A minibinder against a bacterial pyrophosphokinase: side chains at a mixed interface

The target is 2-amino-4-hydroxy-6-hydroxymethyldihydropteridine pyrophosphokinase from bacteria, an enzyme of folate biosynthesis. The binder is a minibinder of 85 residues. Every structure described here is a model, and every verdict on whether a replacement strengthens, weakens or preserves binding is a computed one, with nothing measured.

Target sequence: MYIKRRLNESLTTFKGLHFGSNLRSKSFHRYRVTVGIGGNVGDVKRRFEHLFTFFKRDKRVELLETSLILKNPPFGFMGQDDFLNSIIILQVSMQPFTFLDYLHRVEKKFARKRSFANAPRTLDLDIIFFDNRFMKTKRLTVPHASWFERESVMIPLMDINR

Starting design: MAKKVKTIDKFNSKLLRRLSPEELAEVRRLKERLVRENEFRPGRLVKARVRLSSGIVIIILLPLGTDEEGNTRVEAAALLIPKER

Co-folded model of the target and the binder:
Amino acid sequence: MYIKRRLNESLTTFKGLHFGSNLRSKSFHRYRVTVGIGGNVGDVKRRFEHLFTFFKRDKRVELLETSLILKNPPFGFMGQDDFLNSIIILQVSMQPFTFLDYLHRVEKKFARKRSFANAPRTLDLDIIFFDNRFMKTKRLTVPHASWFERESVMIPLMDINR
Amino acid sequence: MAKKVKTIDKFNSKLLRRLSPEELAEVRRLKERLVRENEFRPGRLVKARVRLSSGIVIIILLPLGTDEEGNTRVEAAALLIPKER
């Protein structure tokens, strides 16, 4: 069950038990990582709920906090699915490239989990911040190159408690 | 110790197009004050909601970190707040 709140004519937020939640977990993992999640095809909220459960069960990560879900309508609004975004805070021991590979495997797993509508592809996981590191390589730039340009990142970040 | 903190502005393109030069200068001064007044804690995000003299309300976000050479860096981002309720 989500509590819906309209921010303006274009933006809507959703808060529920699993999104907009500070889990107050303690972790033995070393690195605090900020992950942006997104999707716009099929039942995205249900997919986010499955992802929440996946991270809660996976011992390679500790789920610390989730932001509200932000809804953006697609440009050219004509019966297209809404684009939803959230921020998840994880604690991990993986190094940046290993964590990037891990996230790519998670994306693949959710692309095959079941048929969402037509386009199976529809979970994007982006590393926004990796602990306190500033790095720019061919494989990975952290902070994410566009983190400051996107309301879909900055508004959920305001919801994270610190 | 008090290594020089390098601040890099990452202002949102919509903000840059919306603000006058005077408003942008005000944002930069507010950013500099936030950098000076906050105790830096690695892995933490400094967040502020700020009203400009013009009445425009913005969010400033300051992730602090360390580059591969060990230098402390702050990225300063700002966003216009969507109208509430």

The site on the target combines a helical stretch with nearby loops. The helical part, from Trp147 to Met158, offers a nonpolar face (Trp147, Met154, Leu157, Met158) edged by the acidic Glu149 and Glu151. Beside it, a loop presents Asn132 and Phe134, with Pro143 close by. In the starting design, the binder's strands 3 and 5 cover the nonpolar face, strand 4 runs along the loop, and Asn12 and Ser13 hydrogen-bond around Phe148 and Glu149. The binder's Lys47 reaches the backbone of Leu157, Met158 and Ile160 with its side chain. The starting design serves as the first reference.

The first variant puts glutamine in place of Glu84 and valine in place of Arg85, both in the binder's C-terminal loop. The pair is predicted to be harmless, and the reference stays as it is. Glu84 only grazes the target's Leu7, whereas Gln84 forms a backbone-to-backbone hydrogen bond with it. Val85 touches the target's Asn8, where Arg85 has no steady partner. These contacts lie at the rim, which may be why they change so little.

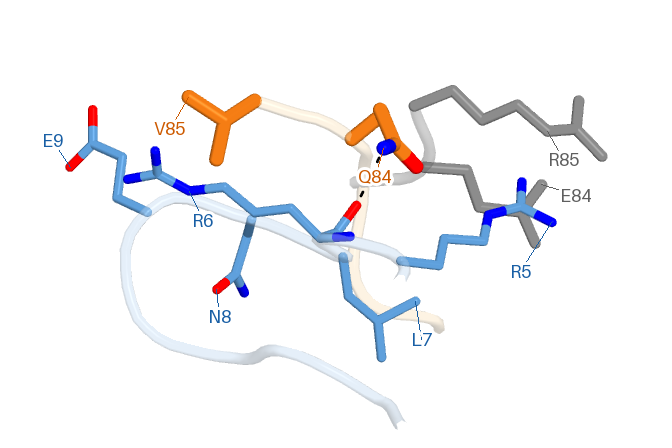
Close-up of glutamine in place of Glu84 and valine in place of Arg85, with old side chains gray, new ones orange and target residues, including Leu7 and Asn8, blue. Each close-up shows one of several predicted models, with close polar atoms joined by dashes; the discussion ignores those that don't recur across predictions.

Next come glutamine in place of Leu61, on strand 3, and glutamate in place of Leu79, on strand 5. This variant is predicted to bind more weakly, so it is set aside. Leu61 packs against the target's Trp147, Met154, Leu157 and Met158; Gln61 keeps only the first two, though its side chain also hydrogen-bonds to the backbone of Met154. Glu79 still touches Met154 but sits near Glu151, another negative charge. Polar and charged groups probably suit this nonpolar face poorly, but the pair does not show which replacement costs more.

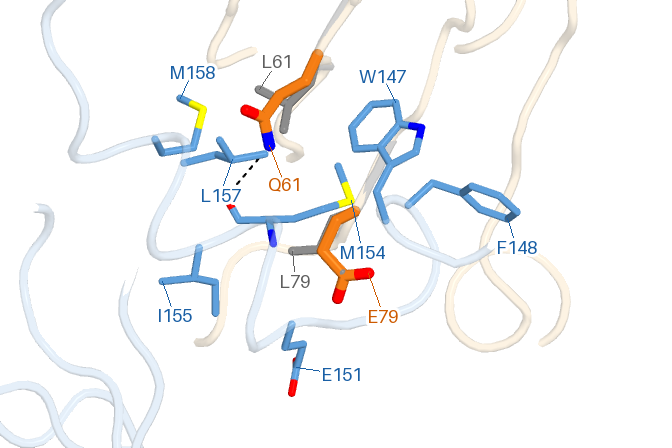
Close-up of glutamine in place of Leu61 and glutamate in place of Leu79, near the target's Trp147, Glu151, Met154 and Met158.

Phenylalanine in place of Leu79 is then tried alone. It is predicted to be harmless, no better and no worse than the reference, which is kept. Leu79 lies against the target's Glu151 and Met154, while Phe79 lies against Met154 and Met158. One nonpolar side chain stands in for another, which likely explains the even result.

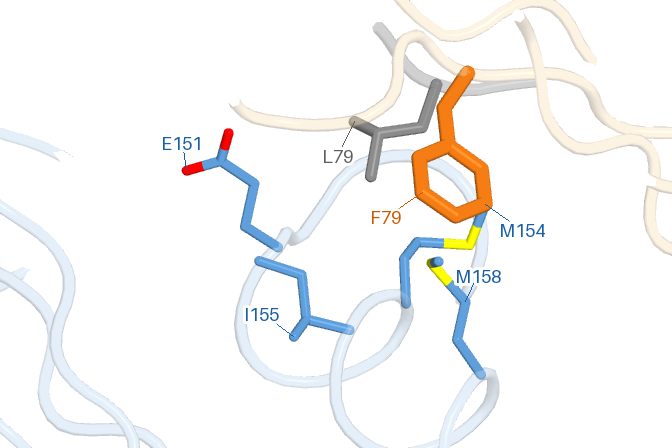
Close-up of phenylalanine in place of Leu79, near the target's Glu151, Met154 and Met158.

Another variant carries four replacements: glutamate in place of Phe11, tryptophan in place of Asp67, tyrosine in place of Glu75 and isoleucine in place of Ala77. It is predicted to bind far more weakly, and the reference is unchanged. The model settles on no reliable placement for this complex, so its new contacts cannot be read. In the reference, Phe11 and Asp67 make only light contact. Glu75 packs on the target's Phe134 and Pro143 and hydrogen-bonds to Trp147, and Ala77 rests on Trp147 and Phe148. Losing the carboxylate of Glu75 may contribute, but with four changes at once none can be singled out.

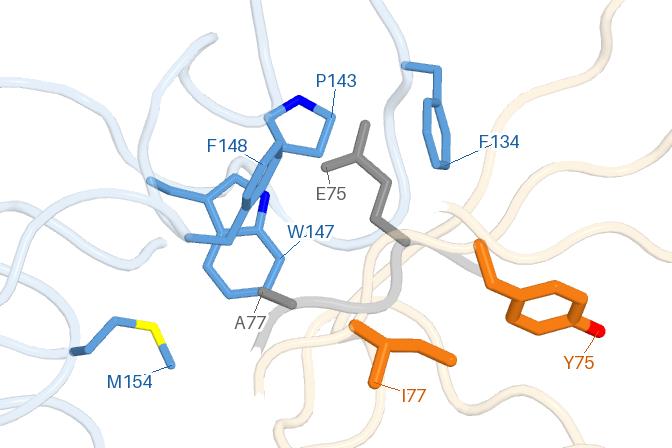
Close-up of tyrosine in place of Glu75 and isoleucine in place of Ala77, near the target's Phe134, Pro143, Trp147 and Phe148.

Four replacements also make up the following variant: arginine in place of Phe11, histidine in place of Leu61, arginine in place of Leu64 and glutamate in place of Asp67. Again the prediction is far weaker binding, without a trustworthy pose, and the reference stands. Leu61 is the only one of the four with firm contacts in the reference, on Trp147, Met154, Leu157 and Met158 of the target. Three nonpolar side chains become polar or charged here, a plausible reason for the loss, though the shares remain unknown.

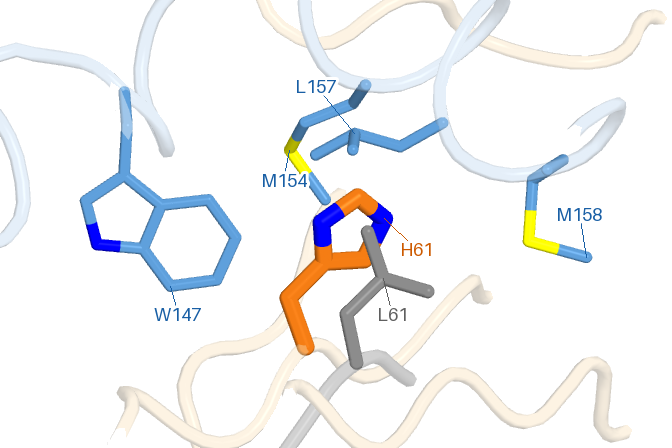
Close-up of histidine in place of Leu61, with the variant laid onto the earlier design's pose, near the target's Trp147, Met154, Leu157 and Met158.

In the next variant, serine is in place of Asn12, lysine in place of Ser13, arginine in place of Lys31 and valine in place of Pro63. Together they are predicted to be very harmful, and they are not carried forward. The complex once more lacks a dependable pose. In the reference, the side chain of Asn12 hydrogen-bonds to the backbone of the target's Phe148 and Glu149, Ser13 bonds to Glu149 through both backbone and side chain, and Pro63 packs on Phe129 and Trp147. Lys31 has no steady contact. Disturbing several of these anchors together may be the problem, but the contacts cannot say which matters most.

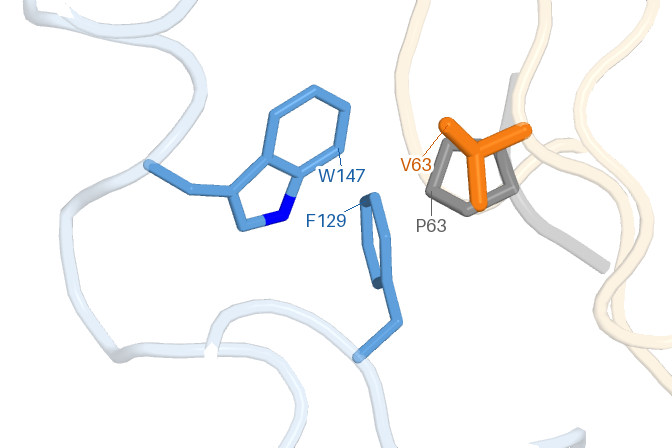
Close-up of valine in place of Pro63, near the target's Phe129 and Trp147.

Methionine in place of Leu61 follows as a single replacement. This variant is predicted to bind more tightly than the reference and takes its place. Met61 touches the same four target residues as Leu61: Trp147, Met154, Leu157 and Met158. Elsewhere, the backbone of Gly43 gains a hydrogen bond to the target's Arg32, while Ser13 loses its bonds to Glu149. The contact list does not explain the gain; methionine's flexible, nonpolar side chain may simply suit this surface.

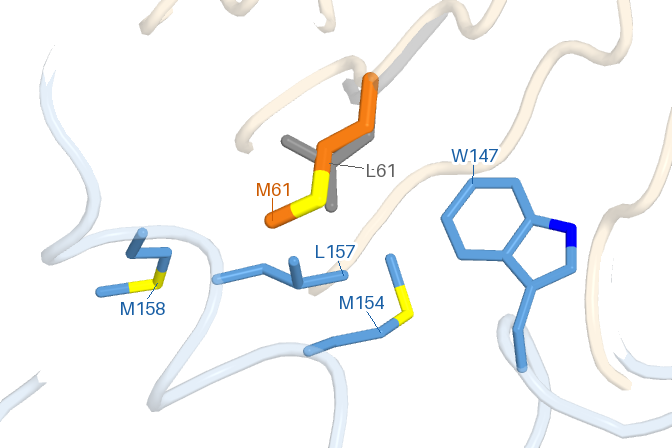
Close-up of methionine in place of Leu61, near the target's Trp147, Met154, Leu157 and Met158.

Position 84 returns with arginine in place of Glu84. The replacement is predicted to be harmful, so the reference with Met61 is retained. In that reference, Glu84 forms a salt bridge with the target's Arg5 and a backbone-to-backbone hydrogen bond with Leu7. Arg84 has no steady contact at all. The likely reason is charge: arginine cannot pair with another arginine as glutamate does.

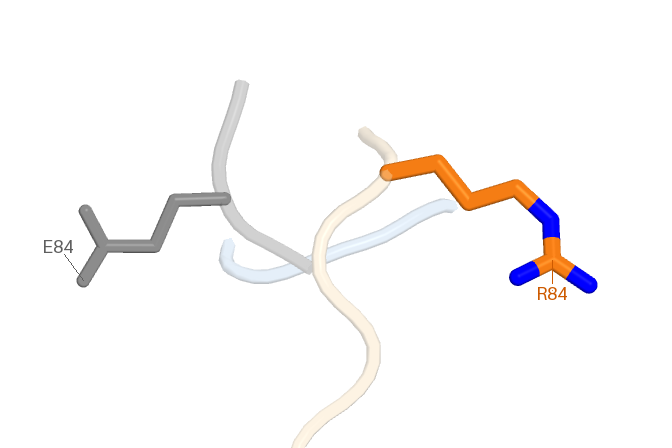
Close-up of arginine in place of Glu84, with the old binder laid onto the new pose and no target residue close enough to be drawn.

Phenylalanine in place of Glu68 and arginine in place of Glu75 are tested together. The pair is predicted to bind far more weakly and is dropped. Glu68 merely skims the target in the reference, and Phe68 finds nothing steady. Arg75 still packs on Phe134 but loses Pro143 and the hydrogen bond to Trp147. Asn12 and Ser13 gain hydrogen bonds to Glu149, evidently without making up the difference. Reversing the charge at position 75 is a plausible cause, though the two replacements are not separated.

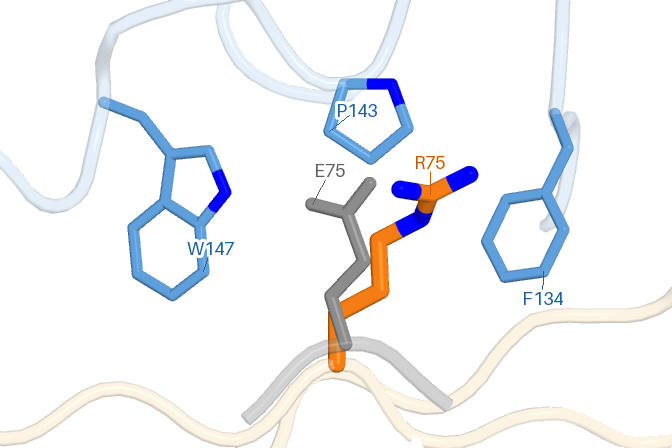
Close-up of arginine in place of Glu75, near the target's Phe134, Pro143 and Trp147.

The next pair is leucine in place of Gly65, on strand 4, and methionine in place of Ile81, in a loop. Together they are predicted to be helpful, and both enter the reference. Gly65, with no side chain to offer, hardly meets the target, whereas Leu65 packs on Asn132, Phe134 and Pro143. Met81 packs on Ile155, where Ile81 has only a light touch on Met158. Ser13 recovers its hydrogen bonds to Glu149, while Lys14 loses a salt bridge with Glu151. Added nonpolar contact probably helps, but the credit belongs to the pair.

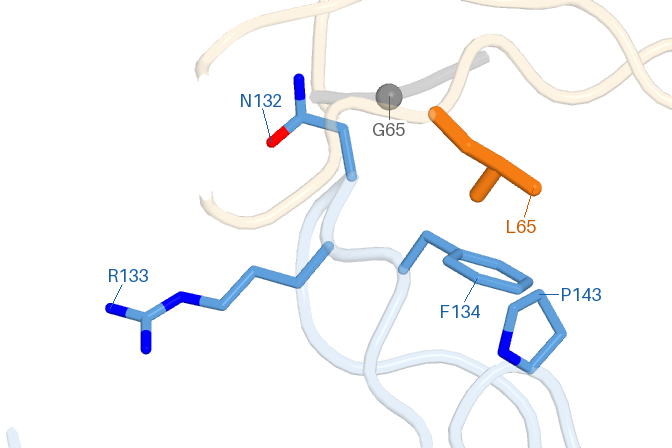
Close-up of leucine in place of Gly65, near the target's Asn132, Phe134 and Pro143.

Four replacements arrive together next: valine in place of Ile59, isoleucine in place of Arg73, glutamine in place of Leu79 and arginine in place of Glu84. The variant is predicted to bind more tightly, and all four are carried forward. Val59 keeps Met158 but gives up Met154. Ile73 packs on Phe134, as Arg73 does, and Gln79 lies along Met154 and Met158. Arg84 has no steady partner, but in this reference Glu84 has only light contacts to lose. Lys14 regains its salt bridge with Glu151. A nonpolar side chain at position 73 may suit Phe134 better, yet nothing here isolates any of the four.

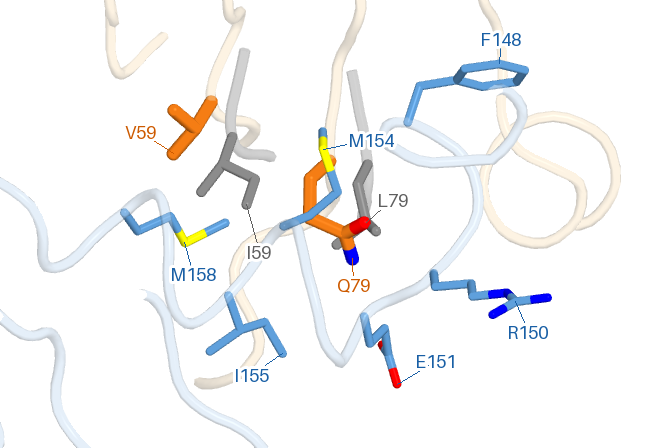
Close-up of glutamine in place of Leu79 and valine in place of Ile59, near the target's Glu151, Met154, Ile155 and Met158.

Methionine in place of Leu64 is then paired with leucine in place of Gln79. The variant is predicted to bind about as tightly as the reference, which is kept. Met64 brushes Asn132 just as Leu64 does, and Leu79 holds Met154 but lets go of Met158. Leu15 gains contact with the target's Glu149, Arg150 and Glu151, while Asn12 and Ser13 lose hydrogen bonds. These shifts may roughly cancel.

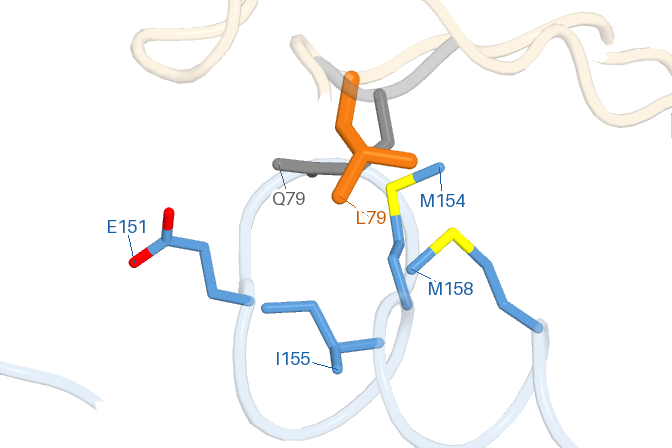
Close-up of leucine in place of Gln79, near the target's Glu151, Met154, Ile155 and Met158.

Arginine in place of Lys83, in the C-terminal loop, is predicted to be harmless, and the reference does not change. Lysine lightly touches the target's Leu7; arginine does the same and also reaches Asn8. The positive charge is kept and the contact is slight either way, which fits the level result.

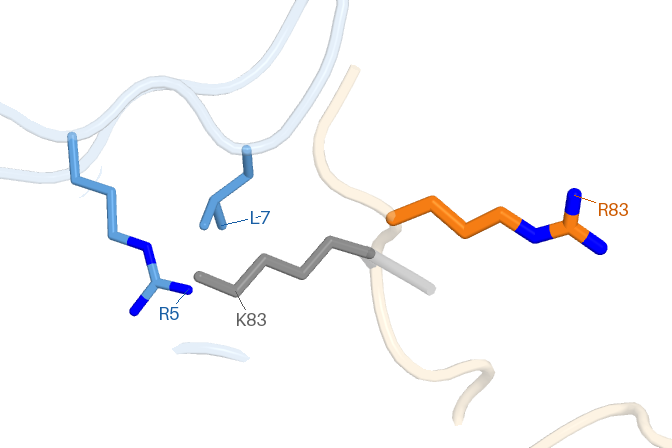
Close-up of arginine in place of Lys83, near the target's Arg5 and Leu7.

Another set of four puts serine in place of Asn12, tyrosine in place of Arg44, alanine in place of Val59 and lysine in place of Gln79. It is predicted to be very harmful, and the reference is retained. No confident arrangement of the complex emerges. In the reference, Arg44 packs on the target's Arg32 and Arg162 despite the like charge, Val59 packs on Met158, and Gln79 packs on Met154 and Met158. Alanine's smaller side chain may leave Met158 less well covered, but the blame cannot be divided.

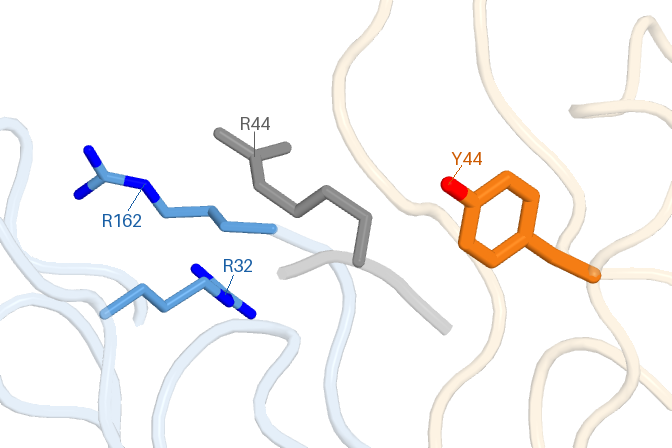
Close-up of tyrosine in place of Arg44, with the variant laid onto the earlier design's pose, near the target's Arg32 and Arg162.

Serine in place of Asn12 is also tried by itself. Alone, it is predicted to be harmless, level with the reference, which stays. Ser12 keeps its contact with Glu149 but loses the side-chain hydrogen bond to the backbone of Phe148. Lys47 gains contact with Met158 and Gln79 with Phe148, which may compensate. In this reference, then, serine at position 12 does not by itself account for the collapse of the preceding set of four.

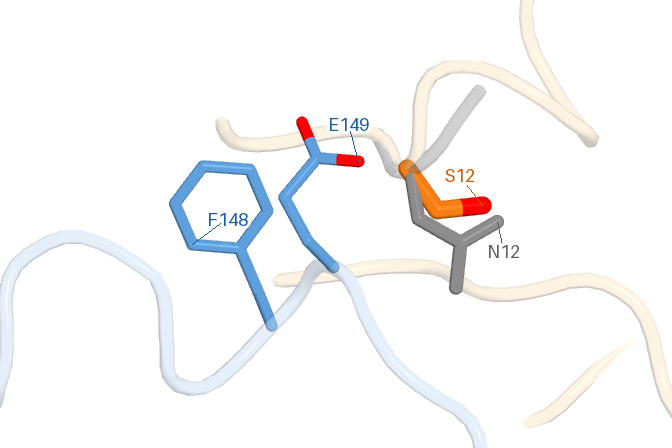
Close-up of serine in place of Asn12, near the target's Phe148 and Glu149.

The best design overall is therefore the reference that carries Val59, Met61, Leu65, Ile73, Gln79, Met81 and Arg84. It is predicted to bind far more tightly than the starting design, with a confidently modelled interface.

Final design: MAKKVKTIDKFNSKLLRRLSPEELAEVRRLKERLVRENEFRPGRLVKARVRLSSGIVIVIMLPLLTDEEGNTIVEAAAQLMPKRR

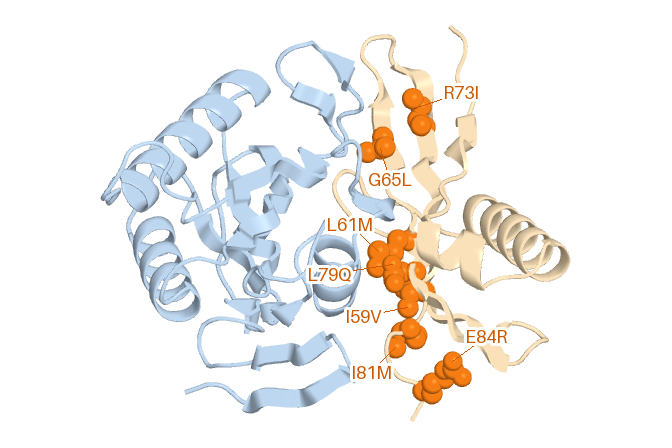
The whole final complex, with the target pale blue, the binder pale orange and the side chains that differ from the starting design shown as orange spheres.

What the predictions favor for this target is a nonpolar center with a few well-placed polar contacts around it. Position 61 is the clearest case: it faces Trp147, Met154, Leu157 and Met158, methionine improves on leucine there, and glutamine and histidine appear only in weaker combinations. Valine at 59, leucine at 65, isoleucine at 73 and methionine at 81 all belong to improved combinations, so nonpolar side chains look suitable there, though none is proven singly. Position 79 is more tolerant: phenylalanine matches leucine, and glutamine sits in the best design, while glutamate and lysine occur only in losing sets.

Around this center, the predictions favor keeping Glu75, which packs on Phe134 and hydrogen-bonds to Trp147; both variants that replace it fare far worse, though always with other changes. Ser13 and Lys14 meet the acidic Glu149 and Glu151, and Lys47 holds the backbone near Leu157, but Lys14 and Lys47 are never varied. Position 12 accepts asparagine or serine in the final setting. At the rim, lysine and arginine are interchangeable at position 83, whereas arginine at 84 is harmful alone in one reference and present in a helpful set in another, so its value depends on context. The main things to avoid are polar or charged side chains against the nonpolar face and negative charge beside Glu151. Changing several anchoring positions at once is also risky, and it hides which replacement matters.